# Shaping a nanobody against Osmia odorant-binding protein 5

The target is odorant-binding protein 5 from Osmia: MAVAINAEPDDVYLDLMKDQLIHCAKKNGLTEKTPKEIFYNELERGEEKASCLVECTMKLRSFIKDSKINLDNVQEFLKIVHADEPDLLKQKQKTAVDCFDKVKDIDGCKMAFSYVKCFMEN

The starting nanobody, numbered sequentially along its chain, is: QVQLAESGGGLVQAGGSLRLSCAASGRTFSILEMGWFRQAPGKERDFVAGIMWFAGTTYYADSVKGRFTITRDNYKNTLYLQMDSLKPEDTAVYYCKGRVRRRRSAPLEEVWGQGTLVTVSS

Predicted complex (target, then binder):
Amino acid sequence: MAVAINAEPDDVYLDLMKDQLIHCAKKNGLTEKTPKEIFYNELERGEEKASCLVECTMKLRSFIKDSKINLDNVQEFLKIVHADEPDLLKQKQKTAVDCFDKVKDIDGCKMAFSYVKCFMEN
Amino acid sequence: QVQLAESGGGLVQAGGSLRLSCAASGRTFSILEMGWFRQAPGKERDFVAGIMWFAGTTYYADSVKGRFTITRDNYKNTLYLQMDSLKPEDTAVYYCKGRVRRRRSAPLEEVWGQGTLVTVSS
């Protein structure tokens, strides 16, 4: 099995979202114990399933509202994550906007997954 | 050295209300976000509600949305959970969790309270 989606050095994002990810995984009957196991095991089963896990997690975190990315909440989250790294914060805030534009014509699980993929790859 | 202390648990009839409090104390620290979790008998601890501390953004598990309200008092470093329309399935030990930073550039720390029991009788 290829390691097509790396666990980013951005394990910090996964760690900060872990409680919501675990909650969403339990709704789907998943029993994996760690966020990495949950995410990558679902990805191995199919991108569609991983996409809906991502959507559930983002909705629960209020990063998705009215079937769209809630940029204001994403930006507040990034301020927490990168509080001590102002240049990186600026880069990530720009990436969050750019990735929003790239997925604005997509919705549902596919939008959520595409947004996260865009954000993590850039 | 940050400590969280929950209070407000007890026995309540279905349809009733309770308000939980979680006071954060200790040497100088900054709260970044806090949340409530619960553990029903025989089950794993699960997410209930969270709040980004300074922005005030709240997020809820579906099972409690519309019935529970998370709030905070930044002056008192206290988190609250107002629980209305309680059901027997809400019976659990409720835990407060905080993500705090002791000083600028320090790593984020996760801190848990000791828990407070909520019993909802039918």

Nothing here is measured in a lab; every structure and every outcome is a computed prediction.

## The hydrophobic patch around target I80

What does L32M, a change in the binder's CDR1 loop, do? It is predicted to strengthen binding and becomes the reference, the design to beat. Leucine and methionine both rest against target I80, but the flexible methionine may let nearby loops settle differently. Binder R101 gains a hydrogen bond to the backbone of target I80, while binder F47 loses contact with target L60.

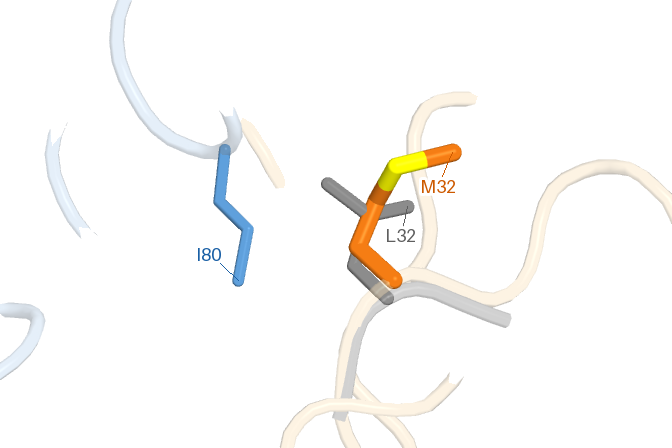
L32M beside target I80, with the old side chain in gray, the new one in orange and target residues in blue. Only one of the repeated predictions is pictured each time, with dashes for its possible hydrogen bonds; the text follows the consensus of the predictions, so the two can differ.

What if M32F is combined with M52L in CDR2 and V100I in CDR3? This candidate scores below the reference. The phenylalanine reaches target L16 and V81 as well as I80, but the leucine only grazes the target, where methionine lay against E76, F77 and I80. Binder R101 also loses its new hydrogen bond. Position 100 makes no lasting contact either way, and no single change can be blamed.

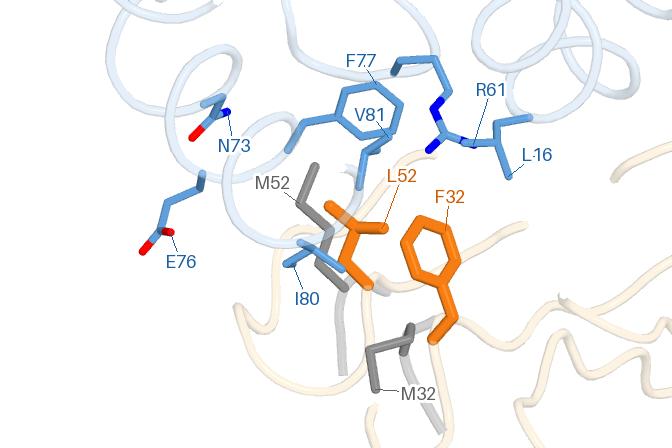
M52L and M32F among target L16, R61, E76, F77, I80 and V81.

## The charged side chains of target K18 and R61

Does shortening an acidic CDR3 side chain with E110D matter? The calculation favors it, so the reference now carries M32 and D110. Both acids form a salt bridge with target K18, and binder R99 loses a hydrogen bond to the backbone of target D15. The contacts do not explain the gain, though the shorter aspartate may give up less freedom in making the same bridge.

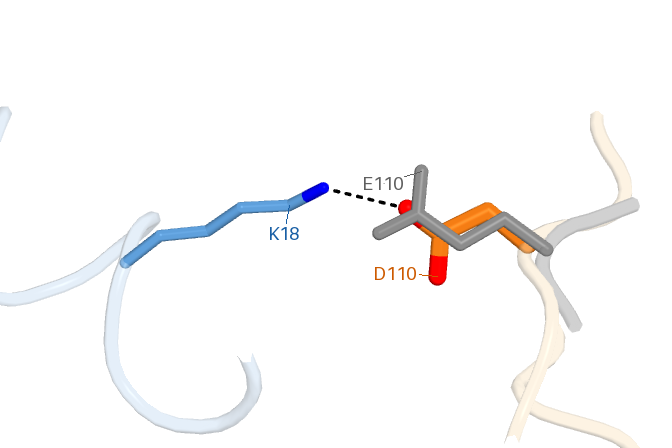
E110D next to target K18.

How does an acid fare in CDR2, with Y59D? It is predicted to weaken binding sharply. The tyrosine lies against target R61 and hydrogen-bonds to it. Aspartate might seem a natural partner for that arginine, yet the candidate cannot be placed reliably on the target, so there are no new contacts to explain the drop. An opposite charge nearby does not guarantee a salt bridge.

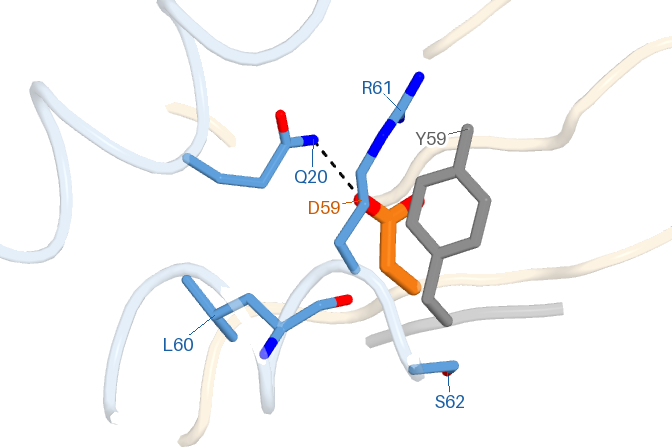
Y59D with target Q20, L60, R61 and S62.

Does Y59D behave differently alongside M32W and K97S? The trio scores far below the reference, again without a dependable binding arrangement. Serine cannot replace the salt bridge from binder K97 to target D19, and tryptophan brings much more bulk to the position facing target I80. Since Y59D is so costly alone, the effects of its companions remain unknown.

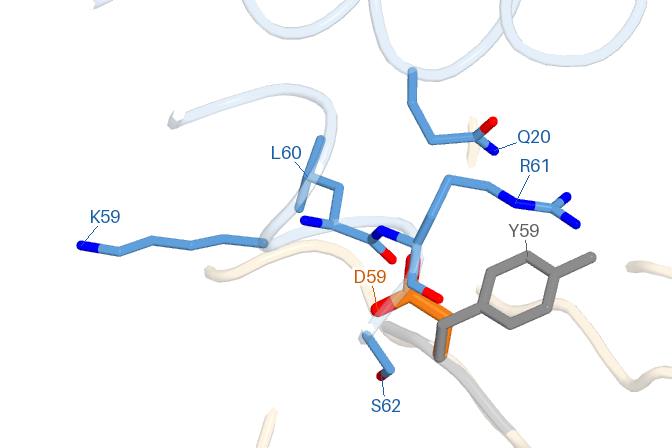
Y59D with the candidate laid onto the reference pose, near target Q20, K59, L60, R61 and S62.

What about glutamine there, Y59Q, together with M52Y and L108I? This candidate is expected to be a much weaker binder. Glutamine touches target L60 and R61 but lacks the old hydrogen bond. The new tyrosine at 52 bonds to target R61 instead and keeps contact with E76 and I80, while losing F77. Isoleucine at 108 still meets target L16. Losing the nonpolar contact with target F77 may matter, but the three changes cannot be separated.

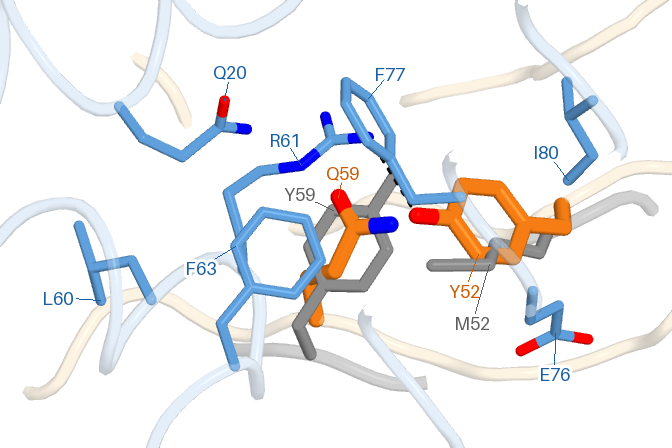
M52Y and Y59Q among target L60, R61, E76, F77 and I80.

## The target helices bearing L16 and I80

Can CDR3 take R99K, S105G and D110E, which all preserve charge? The calculation strongly disfavors the set. Lysine keeps the arginine's contacts with target L16 and D19, but glycine loses the backbone hydrogen bond between binder S105 and target D84. The restored glutamate still pairs with target K18, though it now sits near the like charge of target D19. Undoing the favorable E110D plausibly accounts for part of the loss.

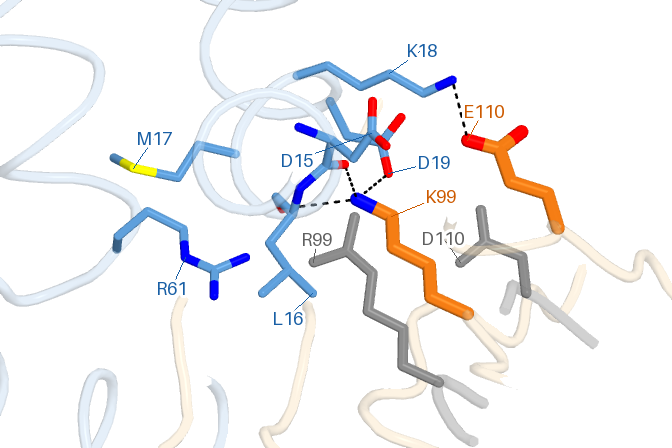
R99K and D110E near target D15, L16, K18, D19 and R61.

What happens when S105G accompanies M52K and T57N? Predicted binding falls steeply, and no trustworthy complex emerges. In the reference, binder T57 only brushes target N73, whereas binder M52 lies across target E76, F77 and I80. Lysine could in principle pair with the glutamate, but pressing a charge against the two nonpolar residues is a likely cost.

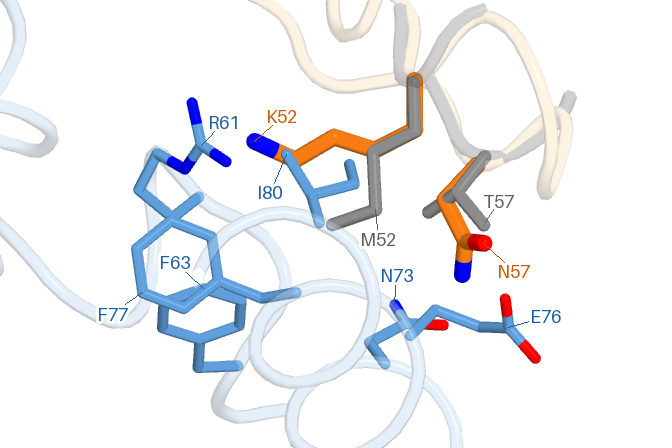
M52K and T57N with the candidate overlaid on the reference pose, near target N73, E76, F77 and I80.

How does an aromatic ring in CDR3, from L108F alone, compare? It scores far below the reference. Phenylalanine touches target L16 just as leucine does, but other contacts shift: binder E33 and R101 lose their contacts with target I80, and binder M52 leaves target E76, although binder Y59 gains L60 on the target. The larger ring may nudge the whole binder into a poorer fit.

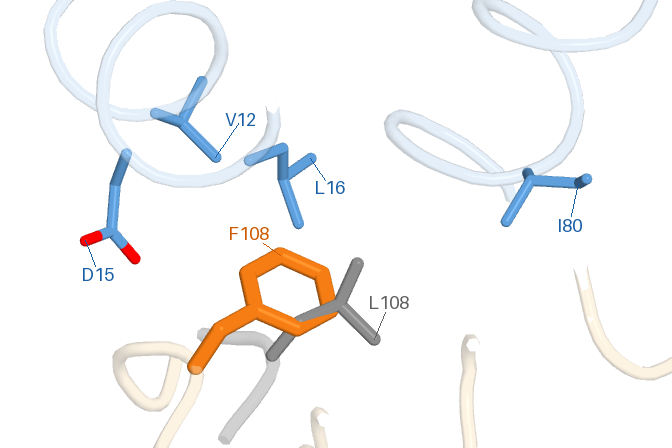
L108F with target V12, D15, L16 and I80.

What do the smaller side chains of R99N, R103K and S105G bring? Together they are predicted to weaken binding greatly. Binder R99 lies against target L16, hydrogen-bonds to its backbone and forms a salt bridge with target D19. Asparagine, short and neutral, scarcely reaches target K18 and D19. The bond from position 105 to target D84 also disappears, while position 103 has no stable contact before or after. The loss of R99 is the likeliest cause, though it is not isolated.

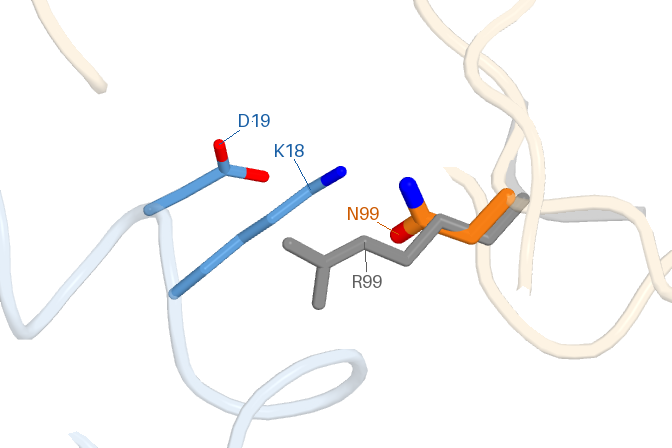
R99N near target K18 and D19, with the old binder laid onto the new pose.

Suppose M32I joins M52K and S105G: what follows? The candidate is heavily disfavored, and its position on the target is too uncertain to read. Both methionines that cover target I80 are replaced, one by a branched side chain and one by a charge. M52K is again a suspect, but both candidates carrying it also carry S105G and a third change.

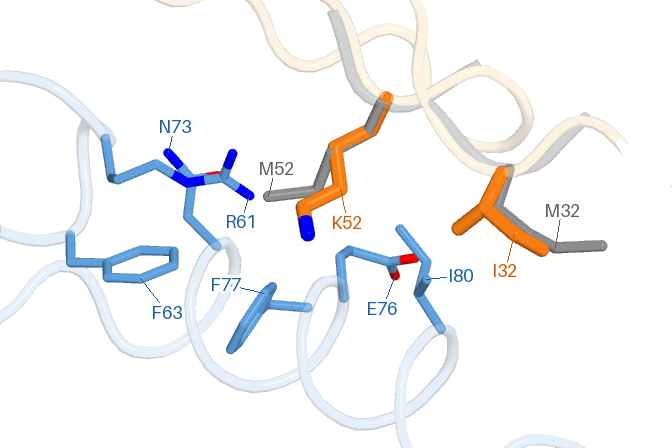
M52K and M32I with the candidate placed on the reference pose, near target E76, F77 and I80.

What is the effect of the single CDR3 change R101H? A much weaker binder is expected, with no reliable placement on the target. In the reference, the arginine hydrogen-bonds to the backbone of target I80 and V81. Histidine is shorter and mostly uncharged, so it probably cannot serve those backbone groups in the same way.

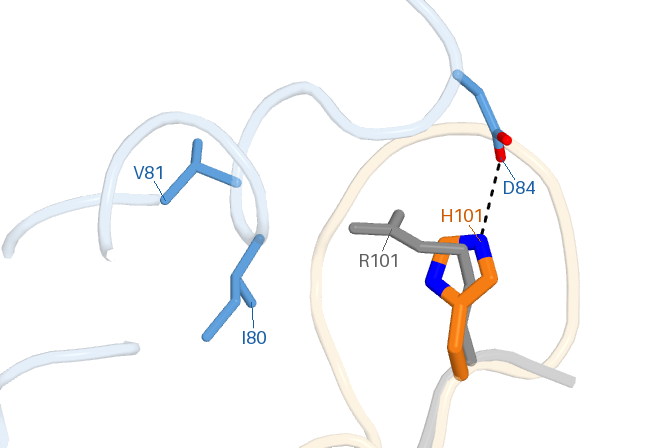
R101H beside target I80, V81 and D84.

Where does R99K lead when combined with M32L and A55V? This set lands far below the reference. Leucine keeps the contact with target I80, and valine the one with target E76. Lysine still touches target L16 but loses the bond to its backbone, and trades the salt bridge with target D19 for one with D15, close to the positive K18. Both that rearrangement and the reversal of L32M could contribute.

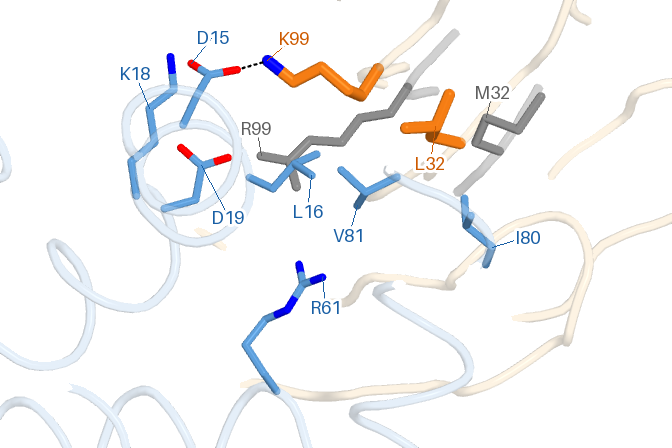
R99K and M32L among target D15, L16, K18, D19 and I80.

What if R99T and S105R move an arginine along CDR3, with L108M added? The calculation disfavors this candidate. Threonine keeps only the contact with target L16, without the hydrogen bond or salt bridge. The new arginine pairs with target E8 in place of serine's bond to D84, and methionine spreads over target V12, D15 and L16. These gains may partly compensate, since the drop is milder than for the other candidates that replace binder R99.

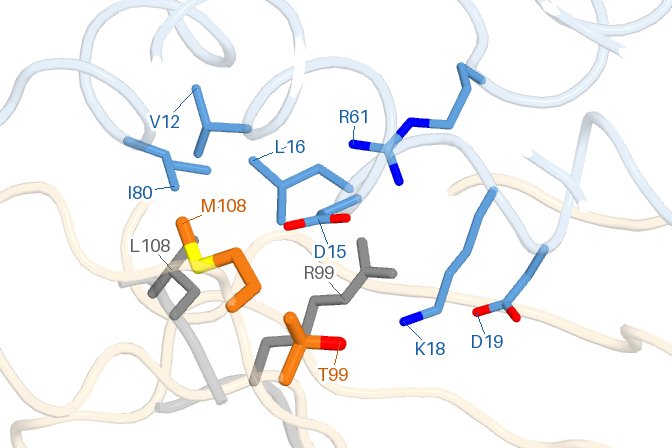
R99T and L108M near target V12, D15, L16, K18 and D19.

## The surface from target L60 to D84

How do M32F and M52L fare together with Y59G? This candidate is expected to be a stronger binder, and all three changes enter the reference. Phenylalanine again spans target L16, I80 and V81, and this time leucine sits against target F77 and I80. Glycine gives up the tyrosine's contacts with target R61 and only skims L60 and S62.

Elsewhere, binder F47 gains contact with target H23 and binder R99 gains a salt bridge with target D15, while binder R101 loses its bond to target I80. The same changes at 32 and 52 were disfavored earlier with Y59 present, so removing its ring may let the binder seat differently, although the two candidates also differ at 100 and 110.

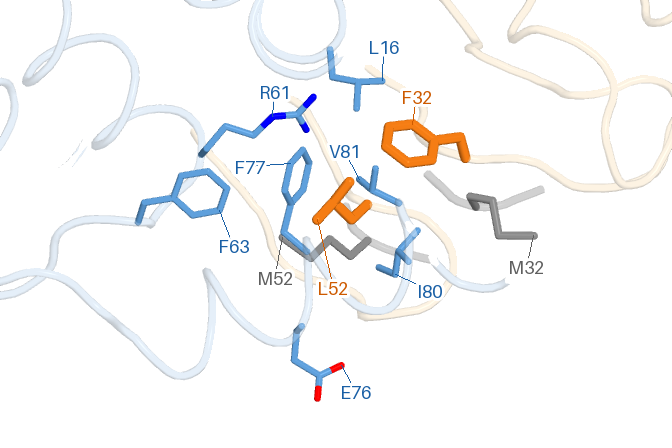
M52L and M32F with target L16, F63, E76, F77, I80 and V81.

What does S105G do on its own? Predicted binding is essentially unchanged, and the reference keeps serine. In this reference the serine only brushes target D84, so little is lost when glycine makes no lasting contact. This hints that S105G was not the main cost in earlier combinations, although the serine then had a hydrogen bond to lose.

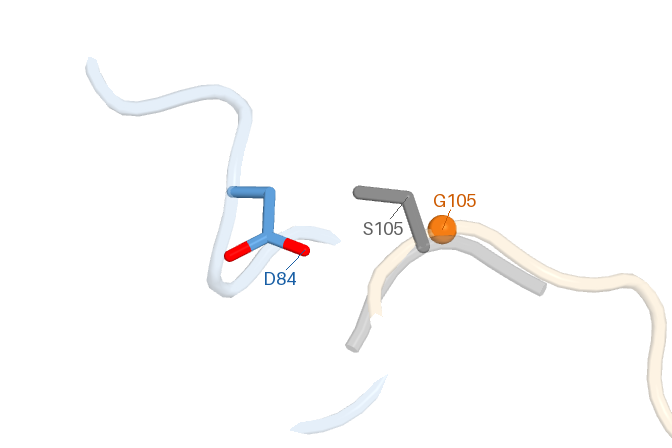
S105G next to target D84.

And what happens if G59Y puts the tyrosine back? The candidate scores far below the reference. Tyrosine regains its hydrogen bond to target R61 and lies against L60 and R61. However, binder F47 loses target L60, binder L52 loses target F77, and binder R99 loses its salt bridge with target D15. This single change shows that glycine is favored over tyrosine alongside F32 and L52, probably because the ring makes its own contacts at the expense of others.

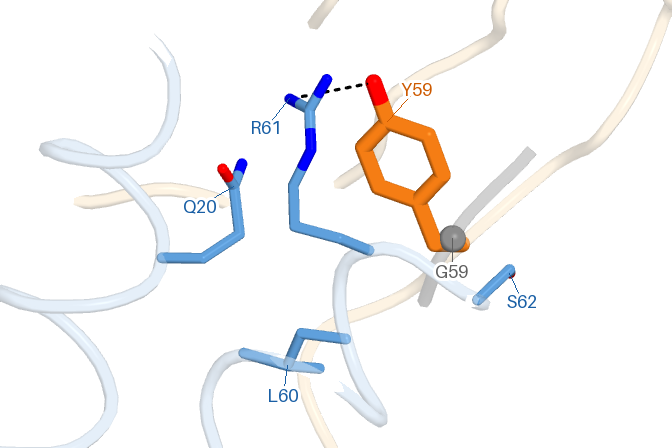
G59Y among target Q20, L60, R61 and S62.

## The interface as a whole

The best design carries L32F, M52L, Y59G and E110D, and is predicted to bind far more strongly than the starting nanobody: QVQLAESGGGLVQAGGSLRLSCAASGRTFSIFEMGWFRQAPGKERDFVAGILWFAGTTGYADSVKGRFTITRDNYKNTLYLQMDSLKPEDTAVYYCKGRVRRRRSAPLEDVWGQGTLVTVSS

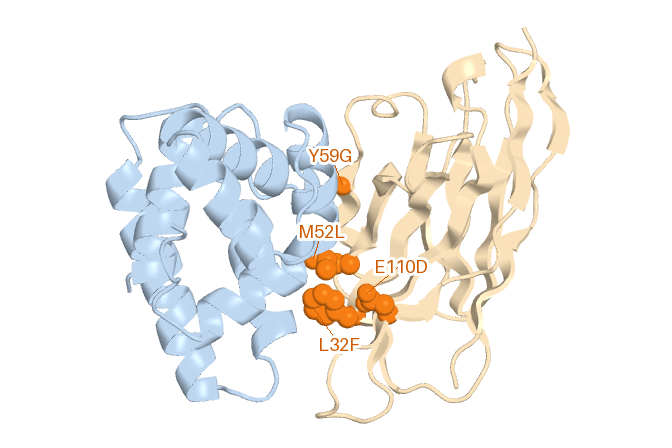
The whole final complex, with the target in pale blue, the binder in pale orange and side chains that differ from the start as orange spheres.

The predictions favor nonpolar cover for the target's hydrophobic patch: binder F32 against target L16, I80 and V81, and binder L52 against target F77 and I80. That pair is favored with glycine at 59, so the three are best treated as a set.

Around the patch, the favored design matches charges. Binder E33 pairs with target R61, K97 with target D19, R104 with target D84, and the long R99 with target D15. At 110, aspartate is preferred to glutamate opposite target K18. The binder's framework residues F37, R45, D46 and F47 add contacts with target D19, H23, K26 and L60, though none of the four is varied.

The calculations argue against aspartate at binder position 59, histidine at 101 and phenylalanine at 108, each tried alone, and against tyrosine at 59 beside F32 and L52. Lysine or tyrosine at 52 and replacements for R99 also look unfavorable, though only in combinations. Overall, the predictions favor side chains that let the rest of the interface fit, even at the price of a hydrogen bond.